# Shaping an antibody Fv against a DnaA C-terminal domain

The surface covered by this binder was mostly helical, with an aromatic patch running through a short loop into a stretch of acidic and basic side chains. It belonged to a chromosomal replication initiator DnaA C-terminal domain-containing protein from candidate-phyla bacteria. All structures and binding outcomes here came from computation, and none was measured.

Target sequence: MVSQYYTISVQELKSDSRKKEITLPRQMLMFLAKKYFHWTLEKIGDYFGGKNHASVIYAIENVEKKLKIDDDARHDYQVFSDRLEK

Starting Fv: VH: QVQLVQSGAEVKKPGASVKVSCKASGYTFTDHSIHWVRQAPGQRLEWMGDIYFGDGDIGYNQKFKGRVTITRDTSASTAYMELSSLRSEDTAVYYCARLGSLFYASWGQGTLVTVSS VL: DIVMTQSPLSLPVTPGEPASISCRSRQSLQFIAGVNLLAWYLQKPGQSPQLLIYKASNRASGVPDRFSGSGSGTDFTLKISRVEAEDVGVYYCFQSLQRLATFGGGTKLEIK

A model of the two together, with the target as the first chain:
């Protein structure tokens, strides 16, 4: 779902890449996993290539911050939340 | 090798409480969660809750809200599940399990709790 | 809660013959990139559950290759190509998409 929306491979999403076009979708996915599926930080980190708790916390907080100030982030979030709440 | 060893079987009267322990060994347990799953006779497995040893984050199945308390003793590598206000329908085998690769790969041996008058 | 429905409830099988067990979820178990958060467990008589298949189709370590999992989204199948006496027990499907994980009702495999 998200990888098709952002045109990013599964391998790239699970990588250690720090490119903005990869990290922003990854952070959004981490946030959605926490919000809609109530995943623990451990499970999120494990799924996304062995990220530690601090990295996952940072990612979630970054999305929360962007959702307050960034129209593109809110649009992306709304697209995914509409699909997940069905 | 990963091992989860649970406390022994318990017989309780209605209205009492029971506390089941789960001692972990064979890995760095502060990096992992312990989950509690029960199985009443002839019934499916049912998730009760979890605790992450690193930061103590706890989740509960709302079905058991107010009756289940999950705790940890990090120095003893041990998780605990306490179920209060016991009823006859709480008679079950209680398992602890460790989350690994997004699924429960390691399970304790189970603890039978019998609730009878 | 994600309701998980298994069929059949009871599965008597002649040794050496194939077996097939179905699991259906009320909602899709796909998360990112089509990964299905569906597992299969076997609970042998008097034992704790043991993981057979994770992510719908991956065999857990030490599981014989006669066990295979398939399916996607809401419909999943566990197949045993040649049933052996040691395969007796109750098979459960399991979703871990949500933190509130749920199991199927079980399929009891018996040798007839």
């Amino acid at each position: 779902m998200v990888s098709q929306y952002y045109t990013i491979s599964v391998q790239e999403l699970k990588s250690d890449s720090r490119k903005k076009e990869i990290t922003l979708p990854r952070q959004m996915l981490m946030f959605l996993a926490k919000k809609y599926f109530h995943w623990t930080l451990e499970k999120i980190g494990d799924y996304f290539g062995g990220k530690n708790h601090a990295s996952v916390i940072y990612a979630i907080e970054n999305v929360e911050k962007k959702l307050k100030i960034d129209d593109d982030a809110r649009h992306d979030y709304q697209v995914f939340s509409d699909r997940l709440e069905k | 090798q990963v091992q989860l060893v649970q406390s022994g079987a318990e017989v309780k009267k209605p209205g009492a409480s029971v506390k089941v322990s789960c001692k972990a060994s064979g890995y760095t347990f502060t990096d992992h969660s312990i989950h509690w799953v029960r199985q009443a006779p002839g019934q499916r497995l049912e998730w009760m809750g979890d605790i992450y040893f690193g930061d103590g984050d706890i989740g509960y199945n709302q079905k058991f809200k107010g009756r289940v308390t999950i705790t940890r003793d990090t120095s003893a590598s041990t998780a605990y599940m306490e179920l209060s206000s016991l009823r006859s329908e709480d008679t079950a085998v209680y398992y602890c399990a460790r989350l690994g690769s997004l699924f429960y790969a390691s399970w304790g041996q189970g603890t039978l709790v019998t609730v009878s008058s | 809660d994600i309701v998980m429905t298994q069929s059949p409830l009871s599965l008597p099988v002649t040794p050496g013959e194939p077996a097939s067990i179905s699991c259906r979820s009320r909602q899709s178990l796909q998360f990112i990139a089509g990964v299905n958060l569906l597992a299969w467990y076997l609970q042998k008589p008097g034992q704790s559950p043991q993981l057979l298949i994770y992510k719908a189709s991956n065999r857990a370590s030490g599981v014989p290759d006669r066990f295979s999992g398939s399916g996607s989204g809401t419909d999943f199948t566990l197949k045993i190509s040649r049933v052996e006496a040691e395969d007796v027990g109750v098979y459960y499907c399991f979703q871990s998409l949500q933190r509130l994980a749920t199991f199927g009702g079980g399929t009891k495999l018996e040798i007839k």

Numbering is sequential along each chain and follows no antibody scheme. At the start, light F31, I32, V35, L37 and L97 covered the aromatic patch of target F37, W39, Y47 and F48. On the charged side, heavy H32 and S33 hydrogen-bonded to target E42, and light S96 to target K43. Each mutant was built on and compared with the baseline, meaning the best design so far.

## 1. Heavy 55 and light 35

Changing D to S at heavy position 55 and V to I at light position 35 gave a poorer predicted binder. Heavy D55 had only grazed target L41, while light V35 rested against target Y47. Isoleucine's extra carbon may have crowded that ring, but the mutant could not be placed reliably, and neither substitution was tested alone.

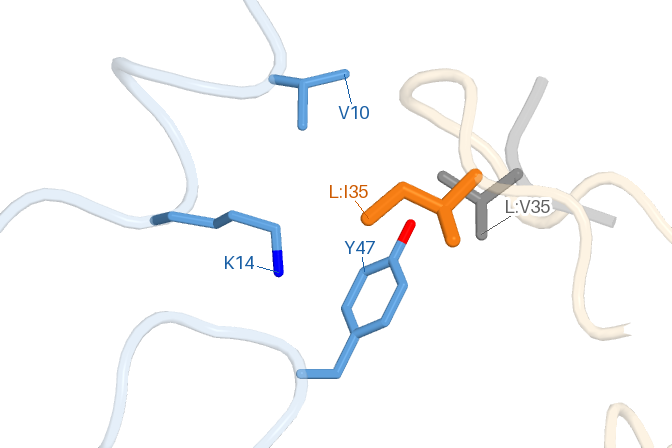
V to I at light position 35 is shown near target V10, K14 and Y47, with the old side chain gray, the new one orange and target residues blue. These views use one predicted model apiece and draw its polar contacts as dashes; some don't hold up in repeat predictions, and the text doesn't count them.

## 2. Light 34

With G to L at light position 34, the modelled interface deteriorated. The glycine had made no consistent target contact, and the mutant had no dependable binding geometry, so contacts did not explain the result. Possibly CDR-L1 needed glycine's small size or backbone freedom.

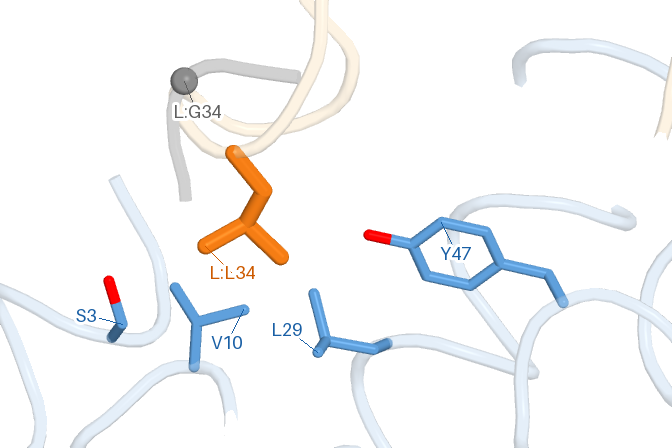
G to L at light position 34 is shown with target S3, V10, L29 and Y47.

## 3. Light 96

The calculation disfavored S to V at light position 96. This CDR-L3 serine had hydrogen-bonded to target K43 through both backbone and side chain. Valine has no hydroxyl to offer a lysine, so losing that polar partner was a plausible cause, although the new contacts remained uncertain.

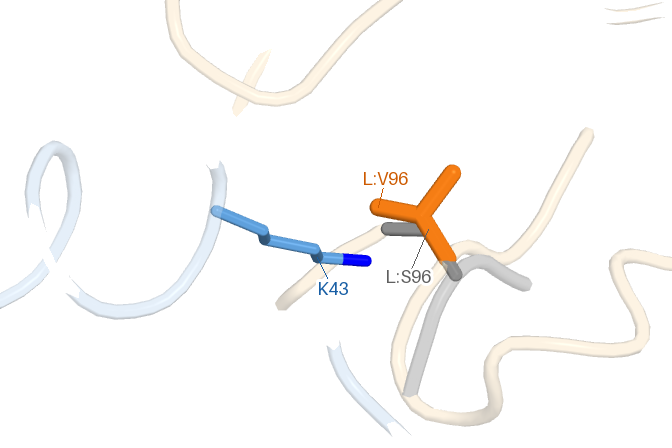
S to V at light position 96 is shown beside target K43.

## 4. Heavy 99 and light 33

This mutant combined L to N at heavy position 99 with A to L at light position 33, and it was a poorer predicted binder. Heavy L99 had brushed target E42 and K43, and light A33 had sat against target V10. Leucine may have been too large for the alanine's space, or asparagine may have unsettled CDR-H3. No trustworthy complex emerged to distinguish these explanations.

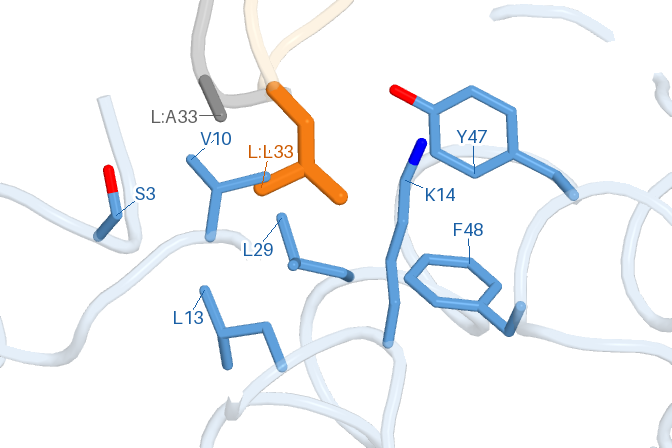
A to L at light position 33 is shown among target residues including V10, L29, Y47 and F48.

## 5. Light 37 and 97

The modelled interface deteriorated after L to P at light position 37 and L to Y at light position 97. Light L37 had leaned on target W39, while light L97 lay against target F37 and hydrogen-bonded through its backbone to W39. Proline could have distorted CDR-L1, and tyrosine could have crowded the aromatic patch, but the mutant's placement was too uncertain to tell.

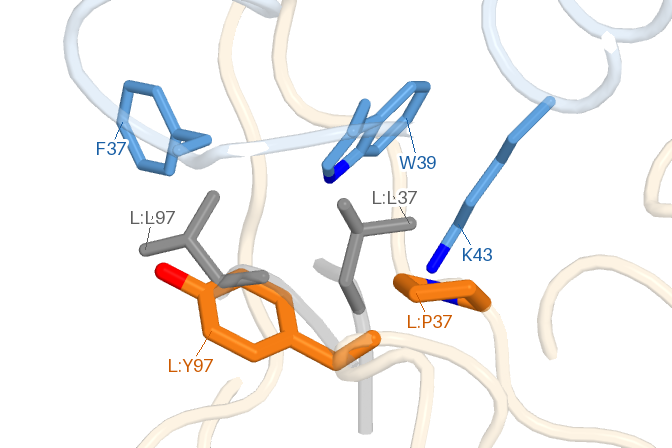
L to P at light position 37 and L to Y at light position 97 are shown with target F37, W39 and K43.

## 6. Heavy 52 and light 97

Y to F at heavy position 52, paired with L to Y at light position 97, was disfavored by the calculation. Heavy Y52 had contacted target E42 and H53, a polar setting that may suit its hydroxyl. The light substitution again put a large ring where leucine had met target F37. With no reliable complex and no single substitutions, either could have been responsible.

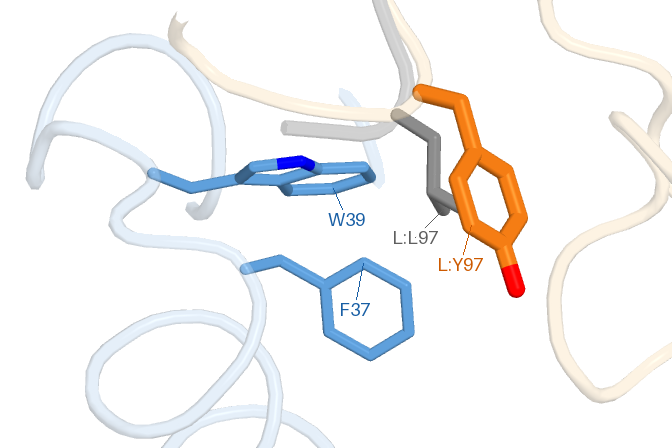
L to Y at light position 97 is shown beside target F37 and W39.

## 7. Heavy 31 and 32

With D to E at heavy position 31 and H to R at heavy position 32, the modelled interface improved, and this mutant replaced the starting design as the baseline. Heavy position 31 only skimmed target E42 before and after. Heavy R32, however, exchanged histidine's hydrogen bond to E42 for salt bridges with target E42 and D46. Elsewhere, light I32 gained contact with target L32.

A long, positive side chain suits acids lying a helical turn apart. That made arginine the likelier contributor, although its effect was not isolated.

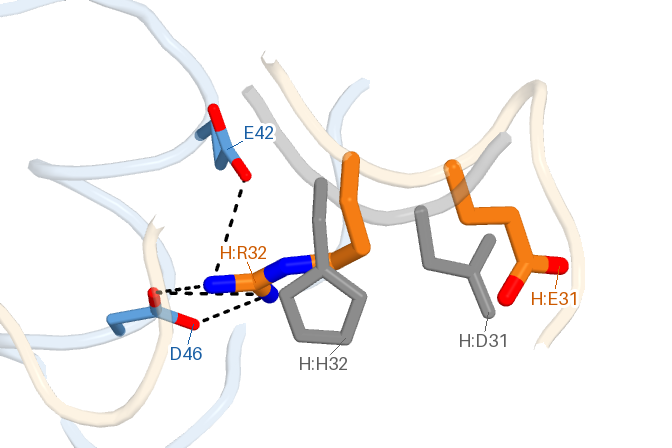
D to E at heavy position 31 and H to R at heavy position 32 are shown with target E42 and D46.

## 8. Light 37

L to V at light position 37 produced a poorer predicted binder. Leucine had packed against target W39, whereas the shorter valine hardly reached it. Heavy L102 picked up contact with that tryptophan, apparently without compensating. Reach seemed to matter here as well as hydrophobicity, which also fitted the earlier proline mutant.

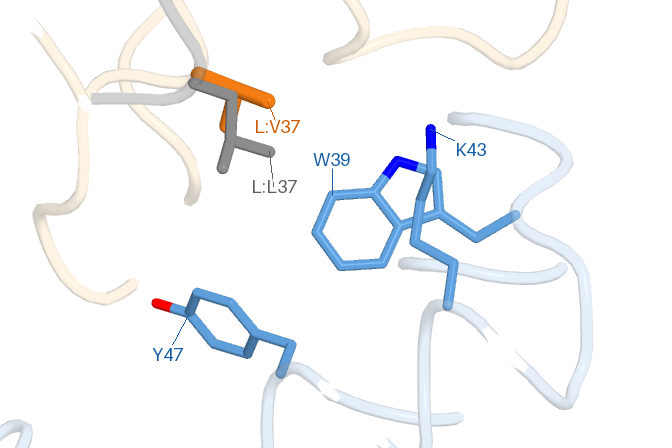
L to V at light position 37 is shown with target W39, K43 and Y47.

## 9. Heavy 32 and light 99

Combining R to F at heavy position 32 with R to T at light position 99 made the modelled interface deteriorate sharply. Phenylalanine could not reproduce heavy R32's salt bridges to target E42 and D46. Light R99 had lain along target H38 and T40, with a main-chain hydrogen bond to the backbone of target F37, and threonine offered much less reach. Both sites may have suffered, but no credible arrangement of the mutant complex was obtained.

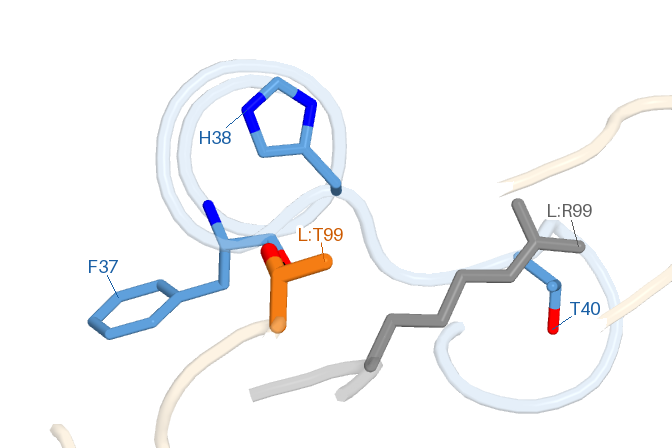
R to T at light position 99 is shown with target F37, H38 and T40.

## 10. Heavy 99 and 102

The mutant carrying L to K at heavy position 99 and L to A at heavy position 102 was disfavored by the calculation. In the baseline, heavy L99 touched target E42, and heavy L102 lay against target K43 and Y47. Lysine might have paired with E42, but the prediction was too uncertain to show it, and alanine probably gave up useful packing.

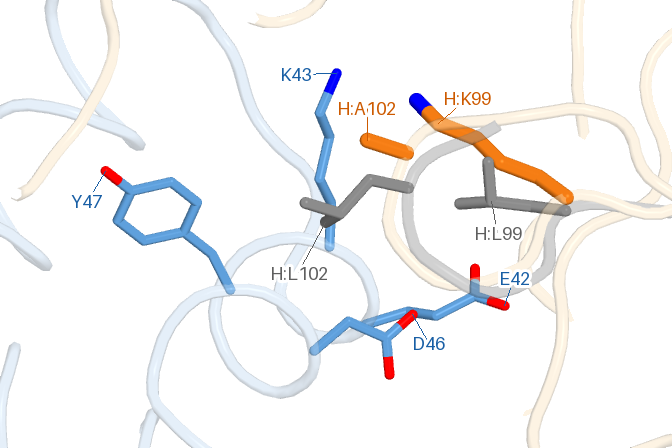
L to K at heavy position 99 and L to A at heavy position 102 are overlaid on the earlier design's pose, beside target E42, K43, D46 and Y47.

## 11. Heavy 33

S to Y at heavy position 33 yielded a poorer predicted binder. Tyrosine kept the backbone hydrogen bond to target E42 and packed against target T40 and E42, but serine's side-chain hydrogen bond disappeared. Heavy Y52 also lost contact with E42, suggesting that the new ring found room at its neighbor's expense.

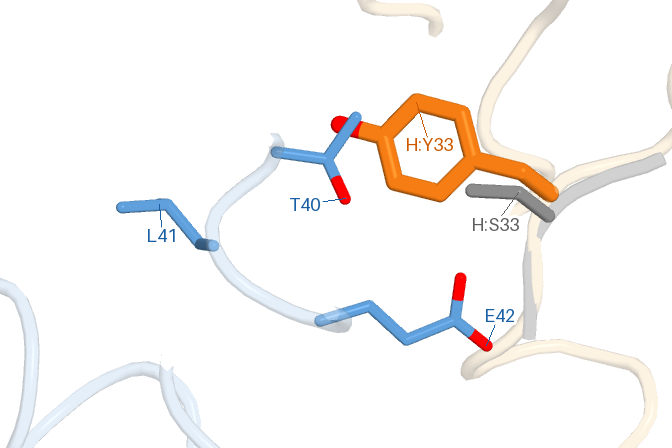
S to Y at heavy position 33 is shown with target T40, L41 and E42.

## 12. Heavy 33

S to D at heavy position 33 yielded a better predicted binder, which became the baseline. Aspartate kept the backbone bond to target E42, packed against target T40 and E42, and hydrogen-bonded to T40. Heavy E31 now touched target H53 and bonded to its backbone, while heavy Y52 reached T40.

There were costs: the new carboxylate sat near the negative E42, and heavy R32 lost its bridge to target D46. Heavy L102 also left target K43, and light R99 left T40. A compact hydrogen-bond acceptor apparently fitted well enough to outweigh these losses.

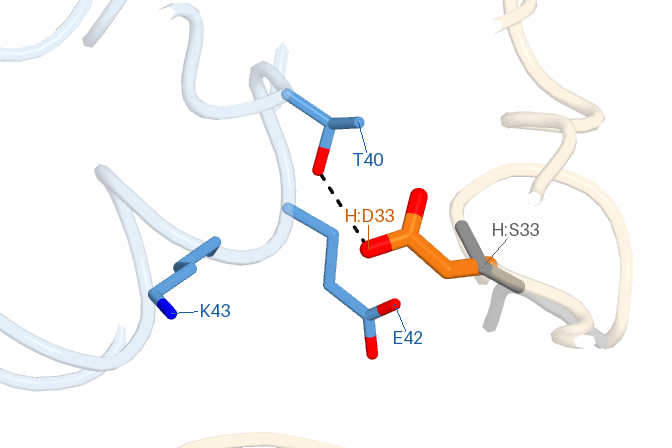
S to D at heavy position 33 is shown with target T40, E42 and K43.

## 13. Light 35 and 97

Together, V to D at light position 35 and L to W at light position 97 were strongly disfavored by the calculation. Light D35 stayed against target Y47, hydrogen-bonding through its side chain instead of its backbone, and added a salt bridge to target K14. Light W97 retained leucine's contacts with target F37 and W39.

Nearby, light I32 gained backbone bonds to target M1 and V2, and light A33 reached target L29, but light F31 lost target A33 and F48. Poorer seating of CDR-L1 may have outweighed the gains, though the contacts did not clearly explain so large a decline.

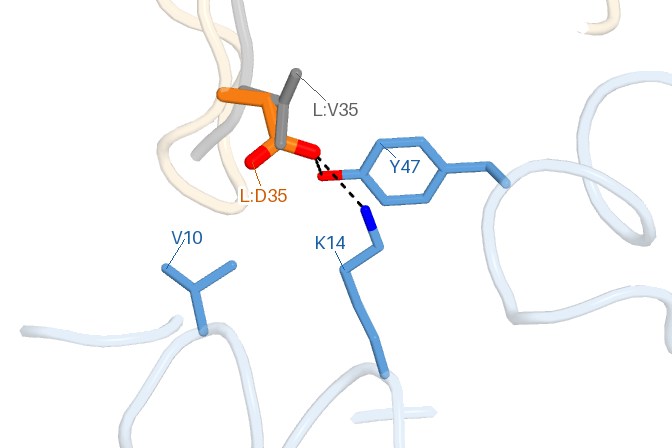
V to D at light position 35 is shown with target V10, K14 and Y47.

## 14. Heavy 55 and light 97

D to E at heavy position 55 with L to Y at light position 97 gave a far poorer predicted binder. Heavy D55 had scarcely met target L41, whereas E55 packed against target H53, and heavy E31 lost its bond to that histidine's backbone. Light Y97 preserved the contacts with target F37 and W39, but light F31 and I32 lost target F48 and V2, respectively. Either larger side chain may have disturbed its neighbors.

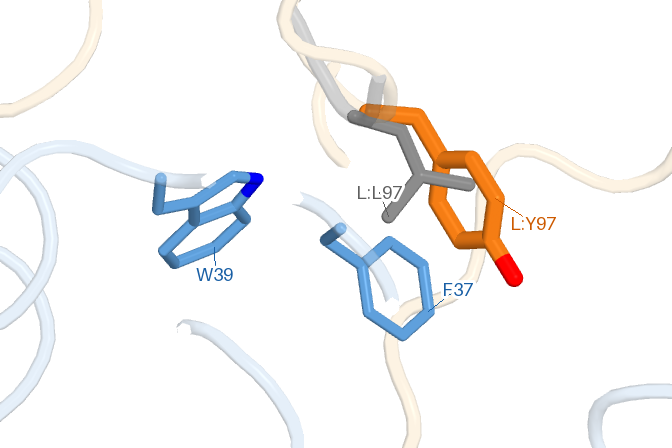
L to Y at light position 97 is shown against target F37 and W39.

## 15. Light 96

After S to D at light position 96, the modelled interface improved, and the substitution was kept. In the baseline, serine held target K43 only through a backbone hydrogen bond. Aspartate preserved that bond and added a salt bridge. Set beside the valine result, this suggested a preference for a polar, ideally negative, partner for the lysine.

CDR-L1 contacts also shifted: light F31, A33 and V35 gained target L29, Y6 and V10, respectively, while light F31 lost target F48 and light I32 lost target V2.

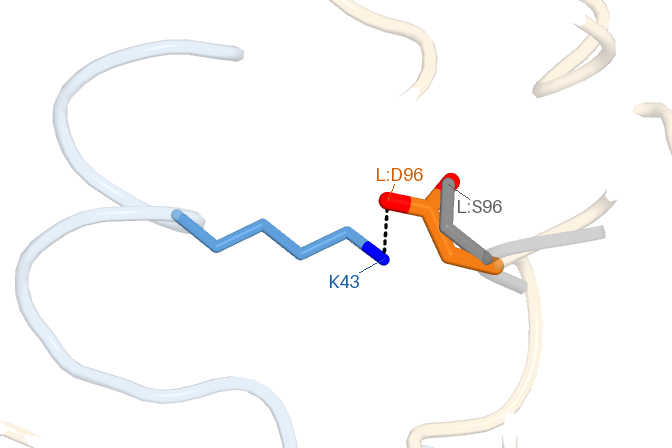
S to D at light position 96 is shown beside target K43.

## What the target wants from a binder

Mutant 15 was the best design, carrying heavy E31, R32 and D33 and light D96. It was a far better predicted binder than the start, although confidence in its modelled interface was only moderate.

Final Fv: VH: QVQLVQSGAEVKKPGASVKVSCKASGYTFTERDIHWVRQAPGQRLEWMGDIYFGDGDIGYNQKFKGRVTITRDTSASTAYMELSSLRSEDTAVYYCARLGSLFYASWGQGTLVTVSS VL: DIVMTQSPLSLPVTPGEPASISCRSRQSLQFIAGVNLLAWYLQKPGQSPQLLIYKASNRASGVPDRFSGSGSGTDFTLKISRVEAEDVGVYYCFQDLQRLATFGGGTKLEIK

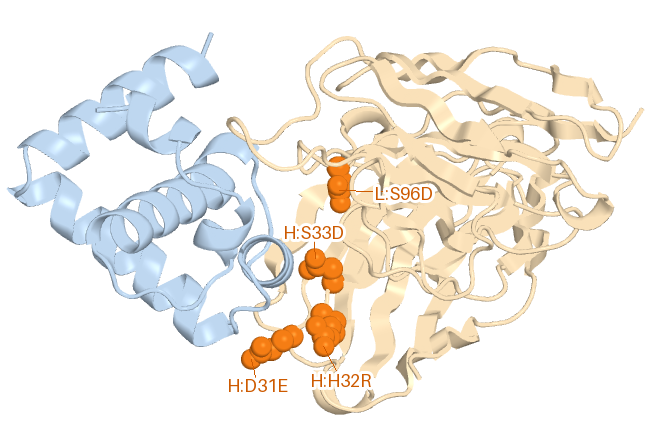
The whole final complex is shown with the target pale blue, the binder pale orange and the side chains that differ from the start as orange spheres.

On the charged side, the predictions favored well-placed polar partners. Target E42 formed salt bridges with heavy R32, which arrived together with E31, and with the unchanged heavy R98. Compact aspartates suited heavy position 33, facing target T40, and light position 96, facing target K43. Heavy Y52 against target H53 and heavy D57 paired with target K34 extended this network.

On the aromatic side, the predictions favored keeping the existing hydrophobic cover: light F31 across the patch, light I32 beside it, light L37 on target W39, light L97 on target F37, and light V35 and heavy L102 on target Y47.

Single substitutions argued against leucine at light position 34, valine at light positions 37 and 96, and tyrosine at heavy position 33. Every mutant with an aromatic residue at light position 97 was also disfavored, as was replacing heavy R32 and light R99 together, though these effects were never isolated. Overall, the calculation favored refining polar contacts around target T40, E42 and K43 while leaving the hydrophobic side chains as they were.